The target is an integrase DNA-binding domain-containing protein from Alteromonadales.

Target sequence: MGLTSSQLQKLLNKIHDKPFELSDRDSLGVRVSAKGKVAWQYRFRINKKSDRVTLGYYPDITIADARLKVPLLRGSVRQIMAEN

Starting nanobody, numbered sequentially along the chain: QVQLVESGGGLVQAGGSLRLSCAASGLTFDLYSMAWFRRAPGKEREFVAAIRILSGDTYYADSVKGRFTISRDHAKNTVSLQMNSLRPEDTAVYYCAARNTYSSGYVYRAEGYKYWGQGTRVTVSA

Computed backbone of the complex, before any changes:
């Protein structure tokens, strides 16, 4: 069970005390700014370093769109790890 | 398949400026470090500048510090090299290159770069 459109709509363009993050699944999540900007993020770890990439912003990038990007990103990260 | 395409080269008088661009496709941009190398006629390829795409950390050869600025644009998957106060010794073919940002080794060593563009020529006249 992951993020829903209802959850994200309630957060979008709303004022929050501080930025925060919510997880979806498969290392995908969102970072929500204090002004309610909702950024899709894919989190990963290479050589004990945790990093993340921003995939785009909700609602321009839908939940379904973001989830479709995950297999490609996972493959890219796996390739990078193998090259070391 | 990865492609790196340089543009912006040309002829310029000493003291002038040029801006080079490198468009990257076929790779996950944020996972790479991008660099400019150059090769003058009869010389070996030399490091010019690099940028780690995700963090924005930059690196410069001593010969270009204060004159050249490397930058990146996440949205366009491009890296640019602003070259100011150009000198005749900056005359070279400039190559864009990409390396796995997480691999070991030094950013200034050409051997660590897996992908290379075909180059853009810069000529600086006296």
């Amino acid at each position: 069970m992951g993020l829903t459109s209802s959850q994200l709509q309630k957060l979008l363009n709303k004022i929050h005390d501080k930025p925060f993050e919510l997880s979806d699944r498969d290392s995908l999540g969102v970072r929500v700014s204090a002004k309610g900007k909702v950024a899709w993020q894919y989190r990963f770890r290479i050589n004990k370093k945790s990093d993340r990439v921003t995939l785009g912003y909700y609602p321009d990038i839908t939940i379904a769109d973001a989830r479709l990007k995950v297999p490609l990103l996972r493959g890219s990260v796996r390739q990078i790890m193998a090259e070391n | 398949q990865v492609q790196l395409v340089e543009s912006g080269g040309g002829l310029v008088q000493a003291g002038g400026s040029l801006r080079l661009s490198c468009a990257a496709s076929g790779l996950t941009f944020d996972l790479y470090s991008m660099a400019w190398f150059r090769r003058a006629p009869g010389k070996e390829r030399e490091f010019v500048a690099a940028i780690r795409i995700l963090s924005g950390d930059t690196y410069y050869a001593d010969s270009v510090k204060g004159r050249f600025t490397i930058s990146r644009d996440h949205a366009k998957n491009t890296v640019s090299l602003q070259m100011n106060s150009l000198r005749p010794e900056d005359t070279a073919v400039y190559y864009c290159a990409a390396r796995n940002t997480y691999s070991s080794g030094y950013v200034y060593r050409a051997e660590g770069y897996k992908y290379w563009g075909q180059g853009t020529r810069v000529t600086v006249s006296a």

Every structure here is a prediction, and the effect of each mutation is inferred from those computed structures rather than measured.

The N100E mutation, in the nanobody's CDR3 loop, is predicted to compromise affinity for the target. N100 rests against target I80 and hydrogen bonds to both the I80 backbone and target N84. Glutamate is longer, negatively charged and unable to donate a hydrogen bond as the amide can, which may be the problem. The mutant has no reliable placement on the target, so the starting sequence remains the working design.

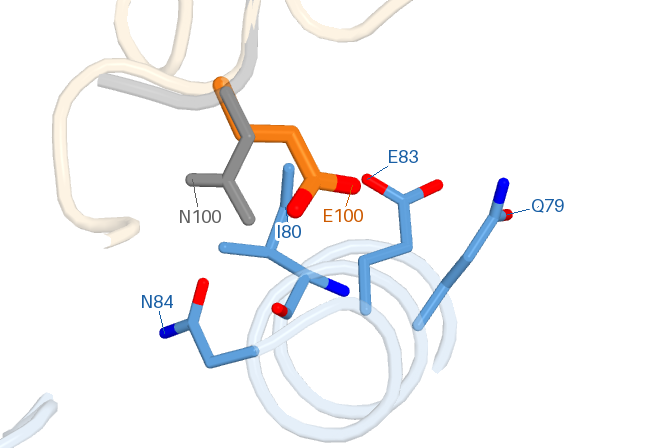
N100E overlaid on the earlier pose near target Q79, I80, E83 and N84, with the old side chain gray, the new one orange and target residues blue. In every panel, a dashed line is a polar contact in that particular model; a bond that most other predictions lack is treated as absent in the text.

R52E, in CDR2, is expected to improve binding. The binder's arginine only grazes target D51, and the glutamate makes no lasting contact at all. These contacts don't explain the gain, especially as an aspartate would normally favor a positive neighbor. R52E joins the working design.

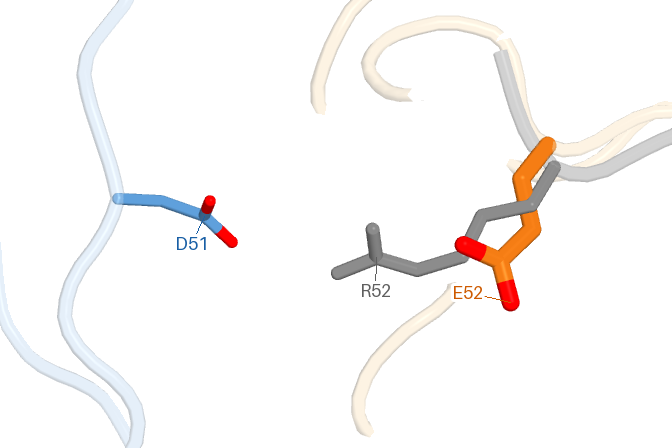
The binder's R52E mutation beside target D51.

The combination of D30V, L31W, N100Y and Y102G, compared with the working design, is predicted to reduce affinity sharply. In CDR1, D30 lies against target V53, and L31 against target F44, S76, V77 and I80. In CDR3, Y102 covers target F44, I46, K49 and I80 and hydrogen bonds to D51. Glycine removes that ring, tryptophan may crowd the leucine's site, and N100 loses its amide. No convincing complex emerges, and the blame can't be assigned to one mutation. All four are dropped.

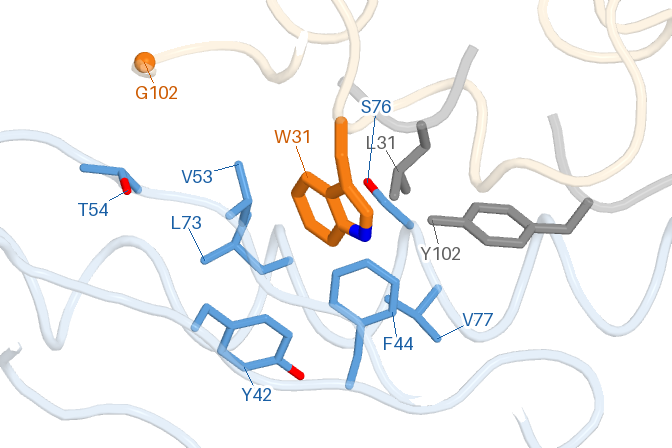
L31W and Y102G, with target residues including F44, V53, S76 and V77.

Against the target, the T101I mutant is predicted to perform worse than the working design. T101 makes no consistent contact, though it sits in CDR3 between two residues that do. Isoleucine replaces its hydroxyl with nonpolar bulk, but the mutant's position on the target is uncertain and the contacts offer no explanation. The working design is unchanged.

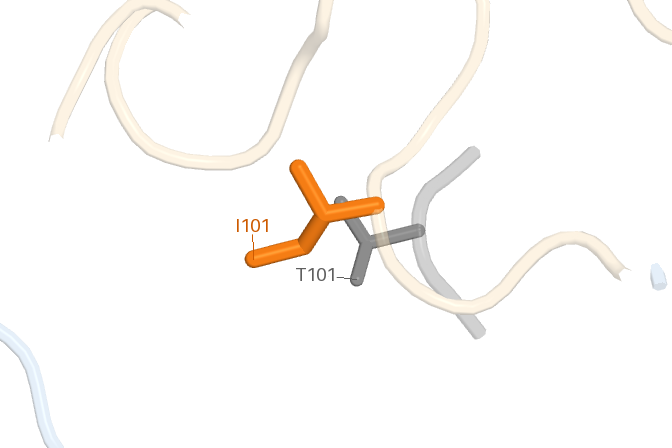
T101I, with no target residue close enough to draw.

With E111D, the binder is expected to bind about as tightly. This CDR3 side chain keeps its charge and shortens by one carbon, and neither version engages the target. A hydrogen bond from the backbone of binder S103 to target N84 disappears at no evident cost. The mutant is not adopted.

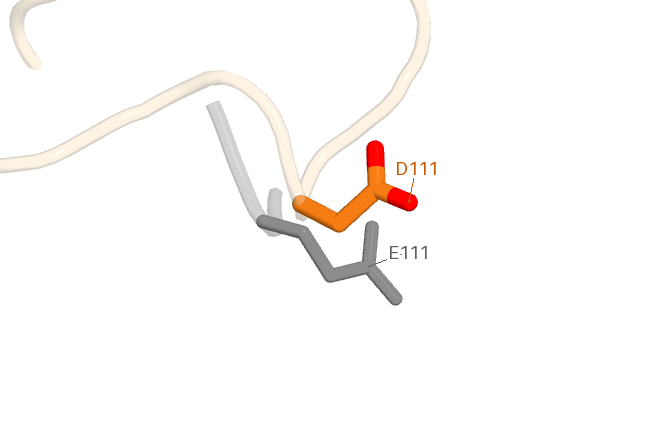
E111D, with no target residue in drawing range.

Together, the T28L, D30I, Y32W and N100F mutations are predicted to compromise affinity severely. Binder T28 hydrogen bonds to target S76, while N100 bonds to target E83, N84 and the I80 backbone. Leucine and phenylalanine side chains can make none of those bonds. The other two mutations alter residues that touch target V53 and I80. Lost polar contacts are a plausible cause, though there is no dependable model of the complex to check, and the set is discarded.

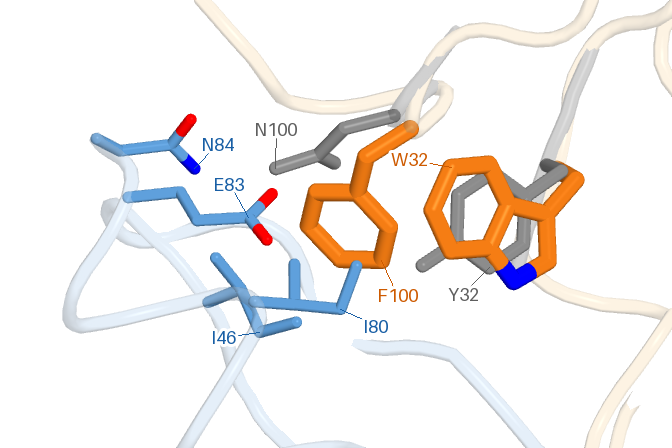
N100F and Y32W overlaid on the earlier pose, near target I46, I80, E83 and N84.

Y102S is expected to weaken binding greatly. The binder's tyrosine spreads across target F44, I46, K49 and I80 and reaches D51 with its hydroxyl. Serine also has a hydroxyl, but is probably too short either to cover that largely hydrophobic patch or to reach the aspartate. The mutant finds no clear binding position, and Y102 stays.

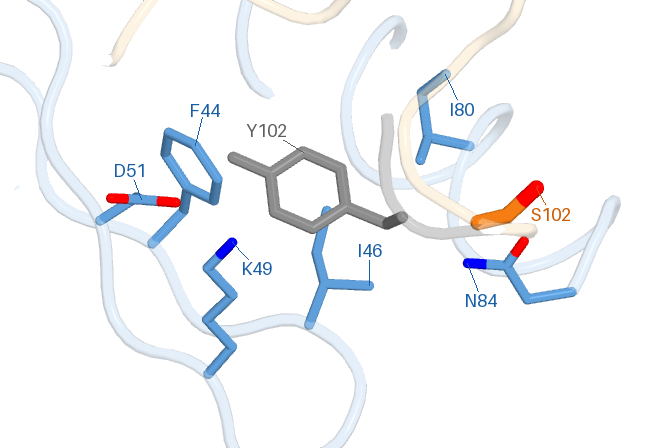
Y102S overlaid on the earlier pose, among target F44, I46, K49, D51, I80 and N84.

N100F alone, compared with the working design, is predicted to reduce affinity. A phenyl ring could in principle suit target I80, but it gives up the asparagine's hydrogen bonds to that residue's backbone and to target E83 and N84. The trade appears unfavorable, although where the ring would sit is uncertain. N100 is retained.

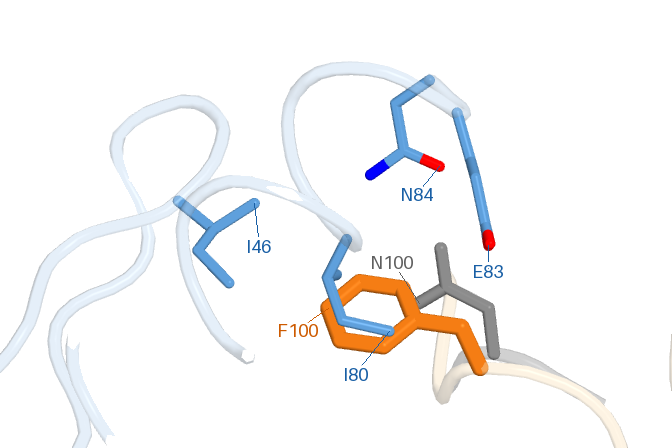
N100F overlaid on the earlier pose, beside target I46, I80, E83 and N84.

The N100L mutant performs far worse than the working design in the predictions, with no trustworthy bound arrangement. Leucine is close to asparagine in size and branching, so this is a useful comparison. It suggests that filling the space beside target I80 is not enough, and that the polar amide matters. The mutation is rejected.

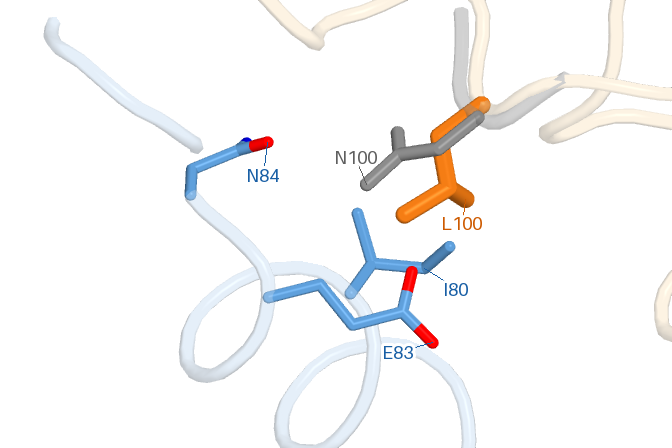
N100L overlaid on the earlier pose, with target I80, E83 and N84.

With Y102F, the binder is expected to bind much less tightly. Phenylalanine keeps the ring that meets target F44, I46 and I80 and lacks only the hydroxyl, yet the binder can no longer be placed with confidence. The hydrogen bond to target D51 therefore looks important, perhaps because it fixes the ring in position. The working design keeps its tyrosine.

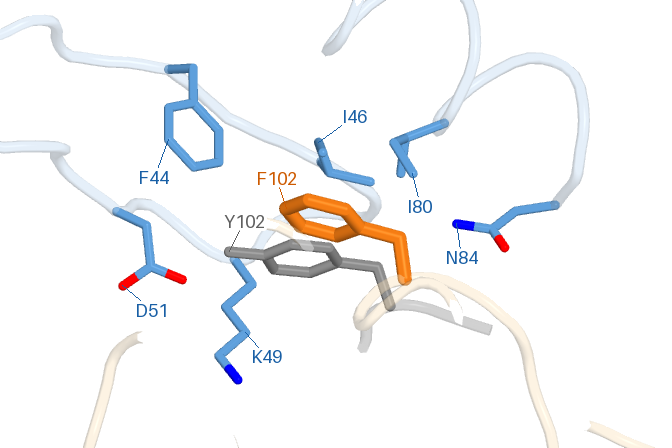
Y102F overlaid on the earlier pose, with target residues including F44, I46, D51 and I80.

The N100Y mutation is predicted to compromise affinity badly. Tyrosine can hydrogen bond, but its hydroxyl lies much farther from the backbone than the asparagine's amide, and may overshoot the partners around target I80, E83 and N84. No well-defined complex results, and the mutant is set aside. Like the other replacements here, it points to a need for a compact, neutral, polar side chain.

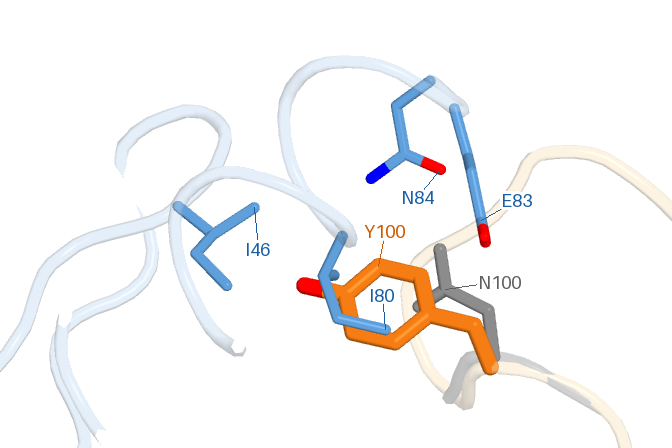
N100Y overlaid on the earlier pose, next to target I46, I80, E83 and N84.

A mutant carrying D30L, Y32F, L54N and S103N is expected to weaken binding. Binder L30 still touches target V53, and N54 in CDR2 exchanges a contact with target D51 for one with V53 and a hydrogen bond to the backbone of target R52. However, binder F32 leaves target I80, and N103 loses the backbone bond to target N84.

Unchanged binder residues are affected too: L31 parts from target V77, and N100 loses its bonds to target I80 and N84. The looser hold around the target's helix may outweigh the new CDR2 contacts. None of the four is kept.

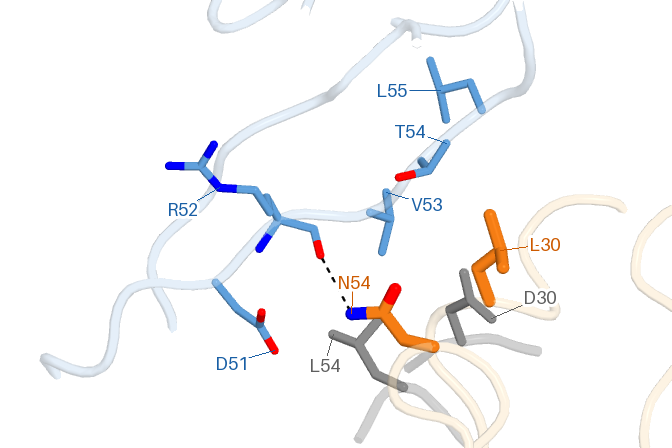
L54N and D30L, with target D51, R52, V53, T54 and L55.

The combination of T28S, D30I, Y106D and E111D, compared with the working design, is predicted to enhance affinity greatly. The nanobody shifts on the target. Where binder D30 met target V53, I30 lies against K69, L72 and L73, a helical surface whose two leucines suit a hydrophobic partner. Binder S28 fits against target G75 and S76, hydrogen bonds to the L72 backbone, and uses its own backbone to bond to S76.

Binder L31 moves from target F44 and V77 to V53 and L73 and gains a backbone bond to S76, while binder L54 leaves target D51. Neither D106 nor D111 in CDR3 makes a steady contact, so the CDR1 pair is the likelier cause, though no mutant isolates it. All four enter the working design.

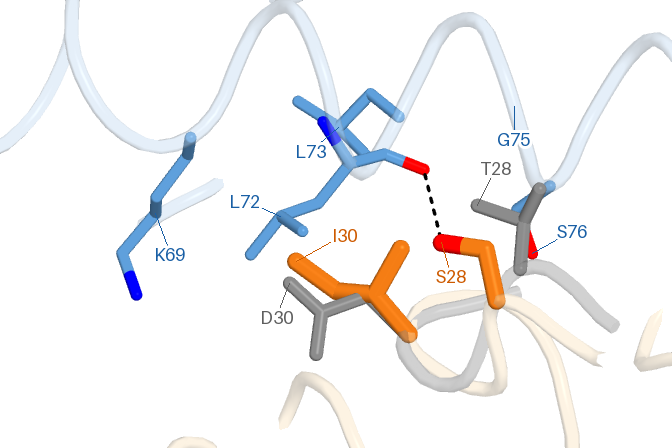
T28S and D30I with the two binders superimposed, beside target K69, L72, L73, G75 and S76.

On this background, the T101I mutant is predicted to perform better than the working design. The threonine has no regular partner, whereas the isoleucine brushes target F44, V53 and I80. Such light contacts are only a partial explanation. Since the same mutation was unfavorable earlier, the shifted pose may have brought this hydrophobic patch within reach. T101I is carried forward, a reminder that a mutation's effect depends on the sequence around it.

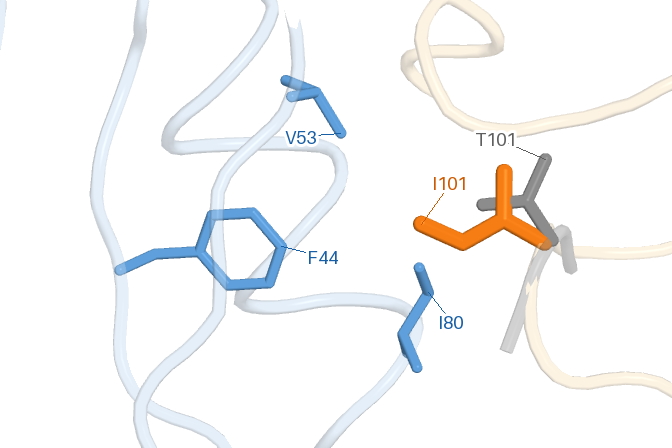
T101I, with target F44, V53 and I80.

With F29W, I30V, Y32H and Y115N, the binder is expected to bind less tightly. In CDR1, W29 skims target S76 as F29 does, and H32 preserves the tyrosine's contacts. V30 holds target L72 and L73 and adds a backbone bond to S76, but loses K69. In CDR3, Y115 hydrogen bonds to target Q79 and E83, while the shorter N115 hardly reaches E83. Binder S28 also loses its bond to target L72 and its fit against G75 and S76. Losses in either loop could be responsible, and the mutant is dropped.

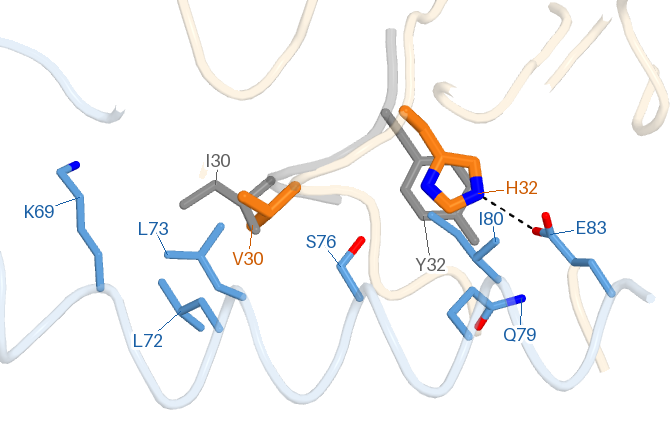
Y32H and I30V, with target K69, L72, L73, S76, Q79, I80 and E83.

The S28I, L31I, L54F and Y115F mutations together are predicted to compromise affinity heavily. Two hydrogen-bonding hydroxyls disappear from the binder: that of S28, which meets the backbone of target L72, and that of Y115, which meets target Q79 and E83. The other mutations reshape leucines at the interface, including L54, now against target V53 and L55. Without a credible bound structure, these effects can't be separated. The working design stands.

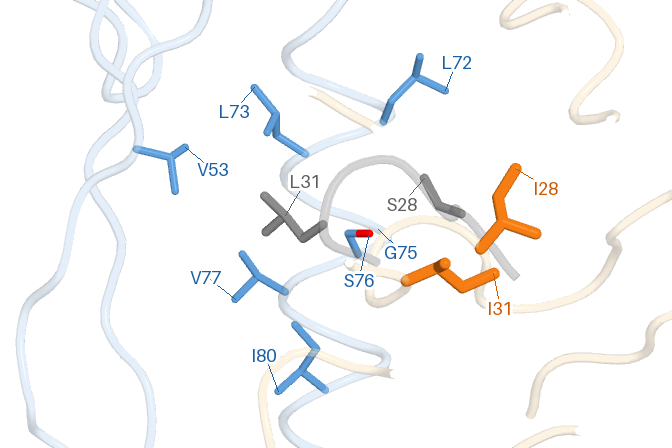
L31I and S28I overlaid on the earlier pose, with target residues including V53, L72, L73, S76 and I80.

Combining G26L, L27F, L31Q and Y102W is expected to weaken binding drastically. The first two add bulk near target Q79. L31Q puts a polar amide where leucine meets target V53, L73 and I80, and Y102W enlarges the ring while removing the hydroxyl that bonds to target D51. Any of these could contribute, and the predicted complex is too uncertain to say which. None is retained.

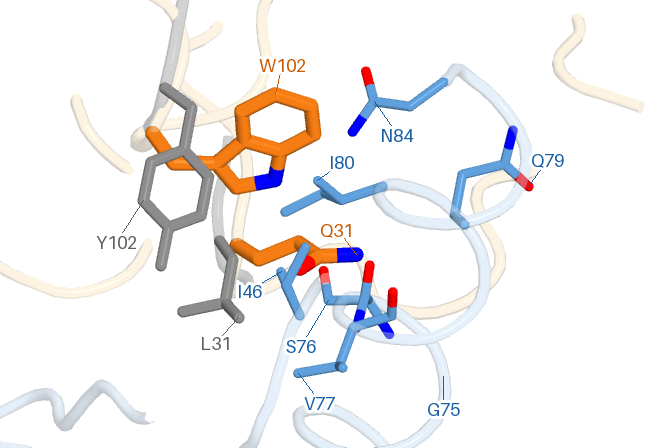
Y102W and L31Q overlaid on the earlier pose, with target residues including I46, S76, V77 and I80.

Y32N, compared with the working design, is predicted to reduce affinity. Binder Y32 lies along Q79, I80 and E83 on the target's helix and hydrogen bonds to E83. Asparagine gives up all of this for a glancing contact with target S76, probably because it lacks the ring's reach and surface. That fits with histidine, also a ring, keeping those contacts earlier. Y32 stays.

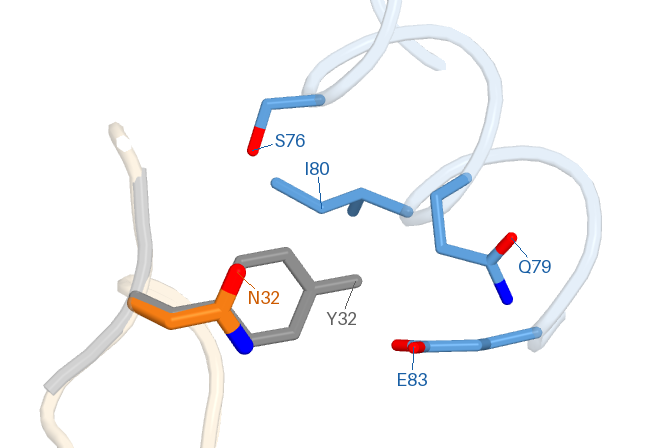
Y32N, with target S76, Q79, I80 and E83.

Against the target, the mutant with I30Y, L54S, N100G and Y102F is predicted to perform far worse than the working design. Binder Y30 still meets target L72 and L73 and gains a backbone bond to S76, but S54 and G100 fall out of contact. Binder F102 keeps target F44 and I46 while losing I80 and the bond to D51. Binder L31 also loses target I80, and S28 its bond to target L72. The interface thins in several places, so the cause is probably shared, and the set is not kept.

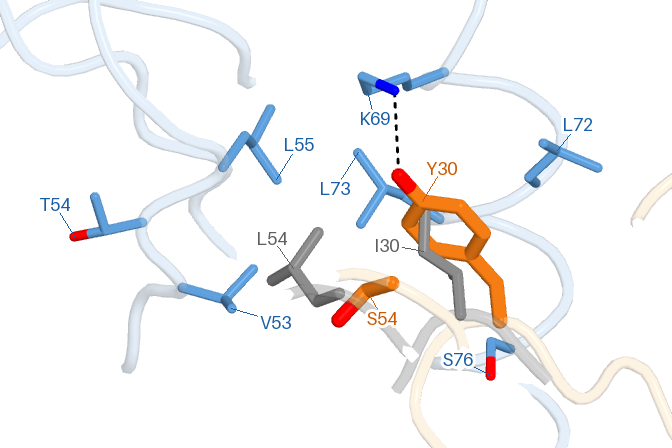
I30Y and L54S, with target residues including V53, L55, K69, L72 and L73.

The best design overall carries T28S, D30I, R52E, T101I, Y106D and E111D. It is predicted to bind far better than the starting nanobody, and its interface is modelled with confidence.

Final sequence: QVQLVESGGGLVQAGGSLRLSCAASGLSFILYSMAWFRRAPGKEREFVAAIEILSGDTYYADSVKGRFTISRDHAKNTVSLQMNSLRPEDTAVYYCAARNIYSSGDVYRADGYKYWGQGTRVTVSA

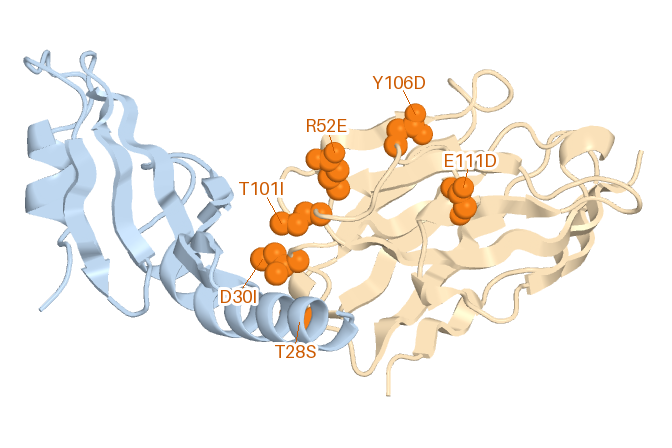
The whole final complex, with the target pale blue, the binder pale orange and side chains that differ from the start as orange spheres.

The predictions favor a binder that lays CDR1 along the target's helical surface from K69 to E83. That means a small polar residue at binder position 28 to bond to the backbone of target L72, and aliphatic side chains at 30 and 31 to cover target L72, L73, V53 and I80. A ring at binder position 32 spans target Q79, I80 and E83. Binder L27, K114 and Y115 add contacts around target Q79 and E83, while binder L54 supplies a nonpolar partner for V53 and L55 on the target's strand.

In CDR3, the clearest preferences are asparagine at 100, a compact amide beside target I80 and E83, and tyrosine at 102, with its ring on target F44, I46 and I80 and its hydroxyl on D51. Isoleucine at binder position 101 helps only in the later, shifted design, and glutamate at binder position 52 is favored for reasons the contacts don't reveal. The changes to avoid, by these predictions, are shrinking the contacting tyrosines, removing the hydroxyl of Y102, and replacing N100 with an acidic, aromatic or purely hydrophobic side chain.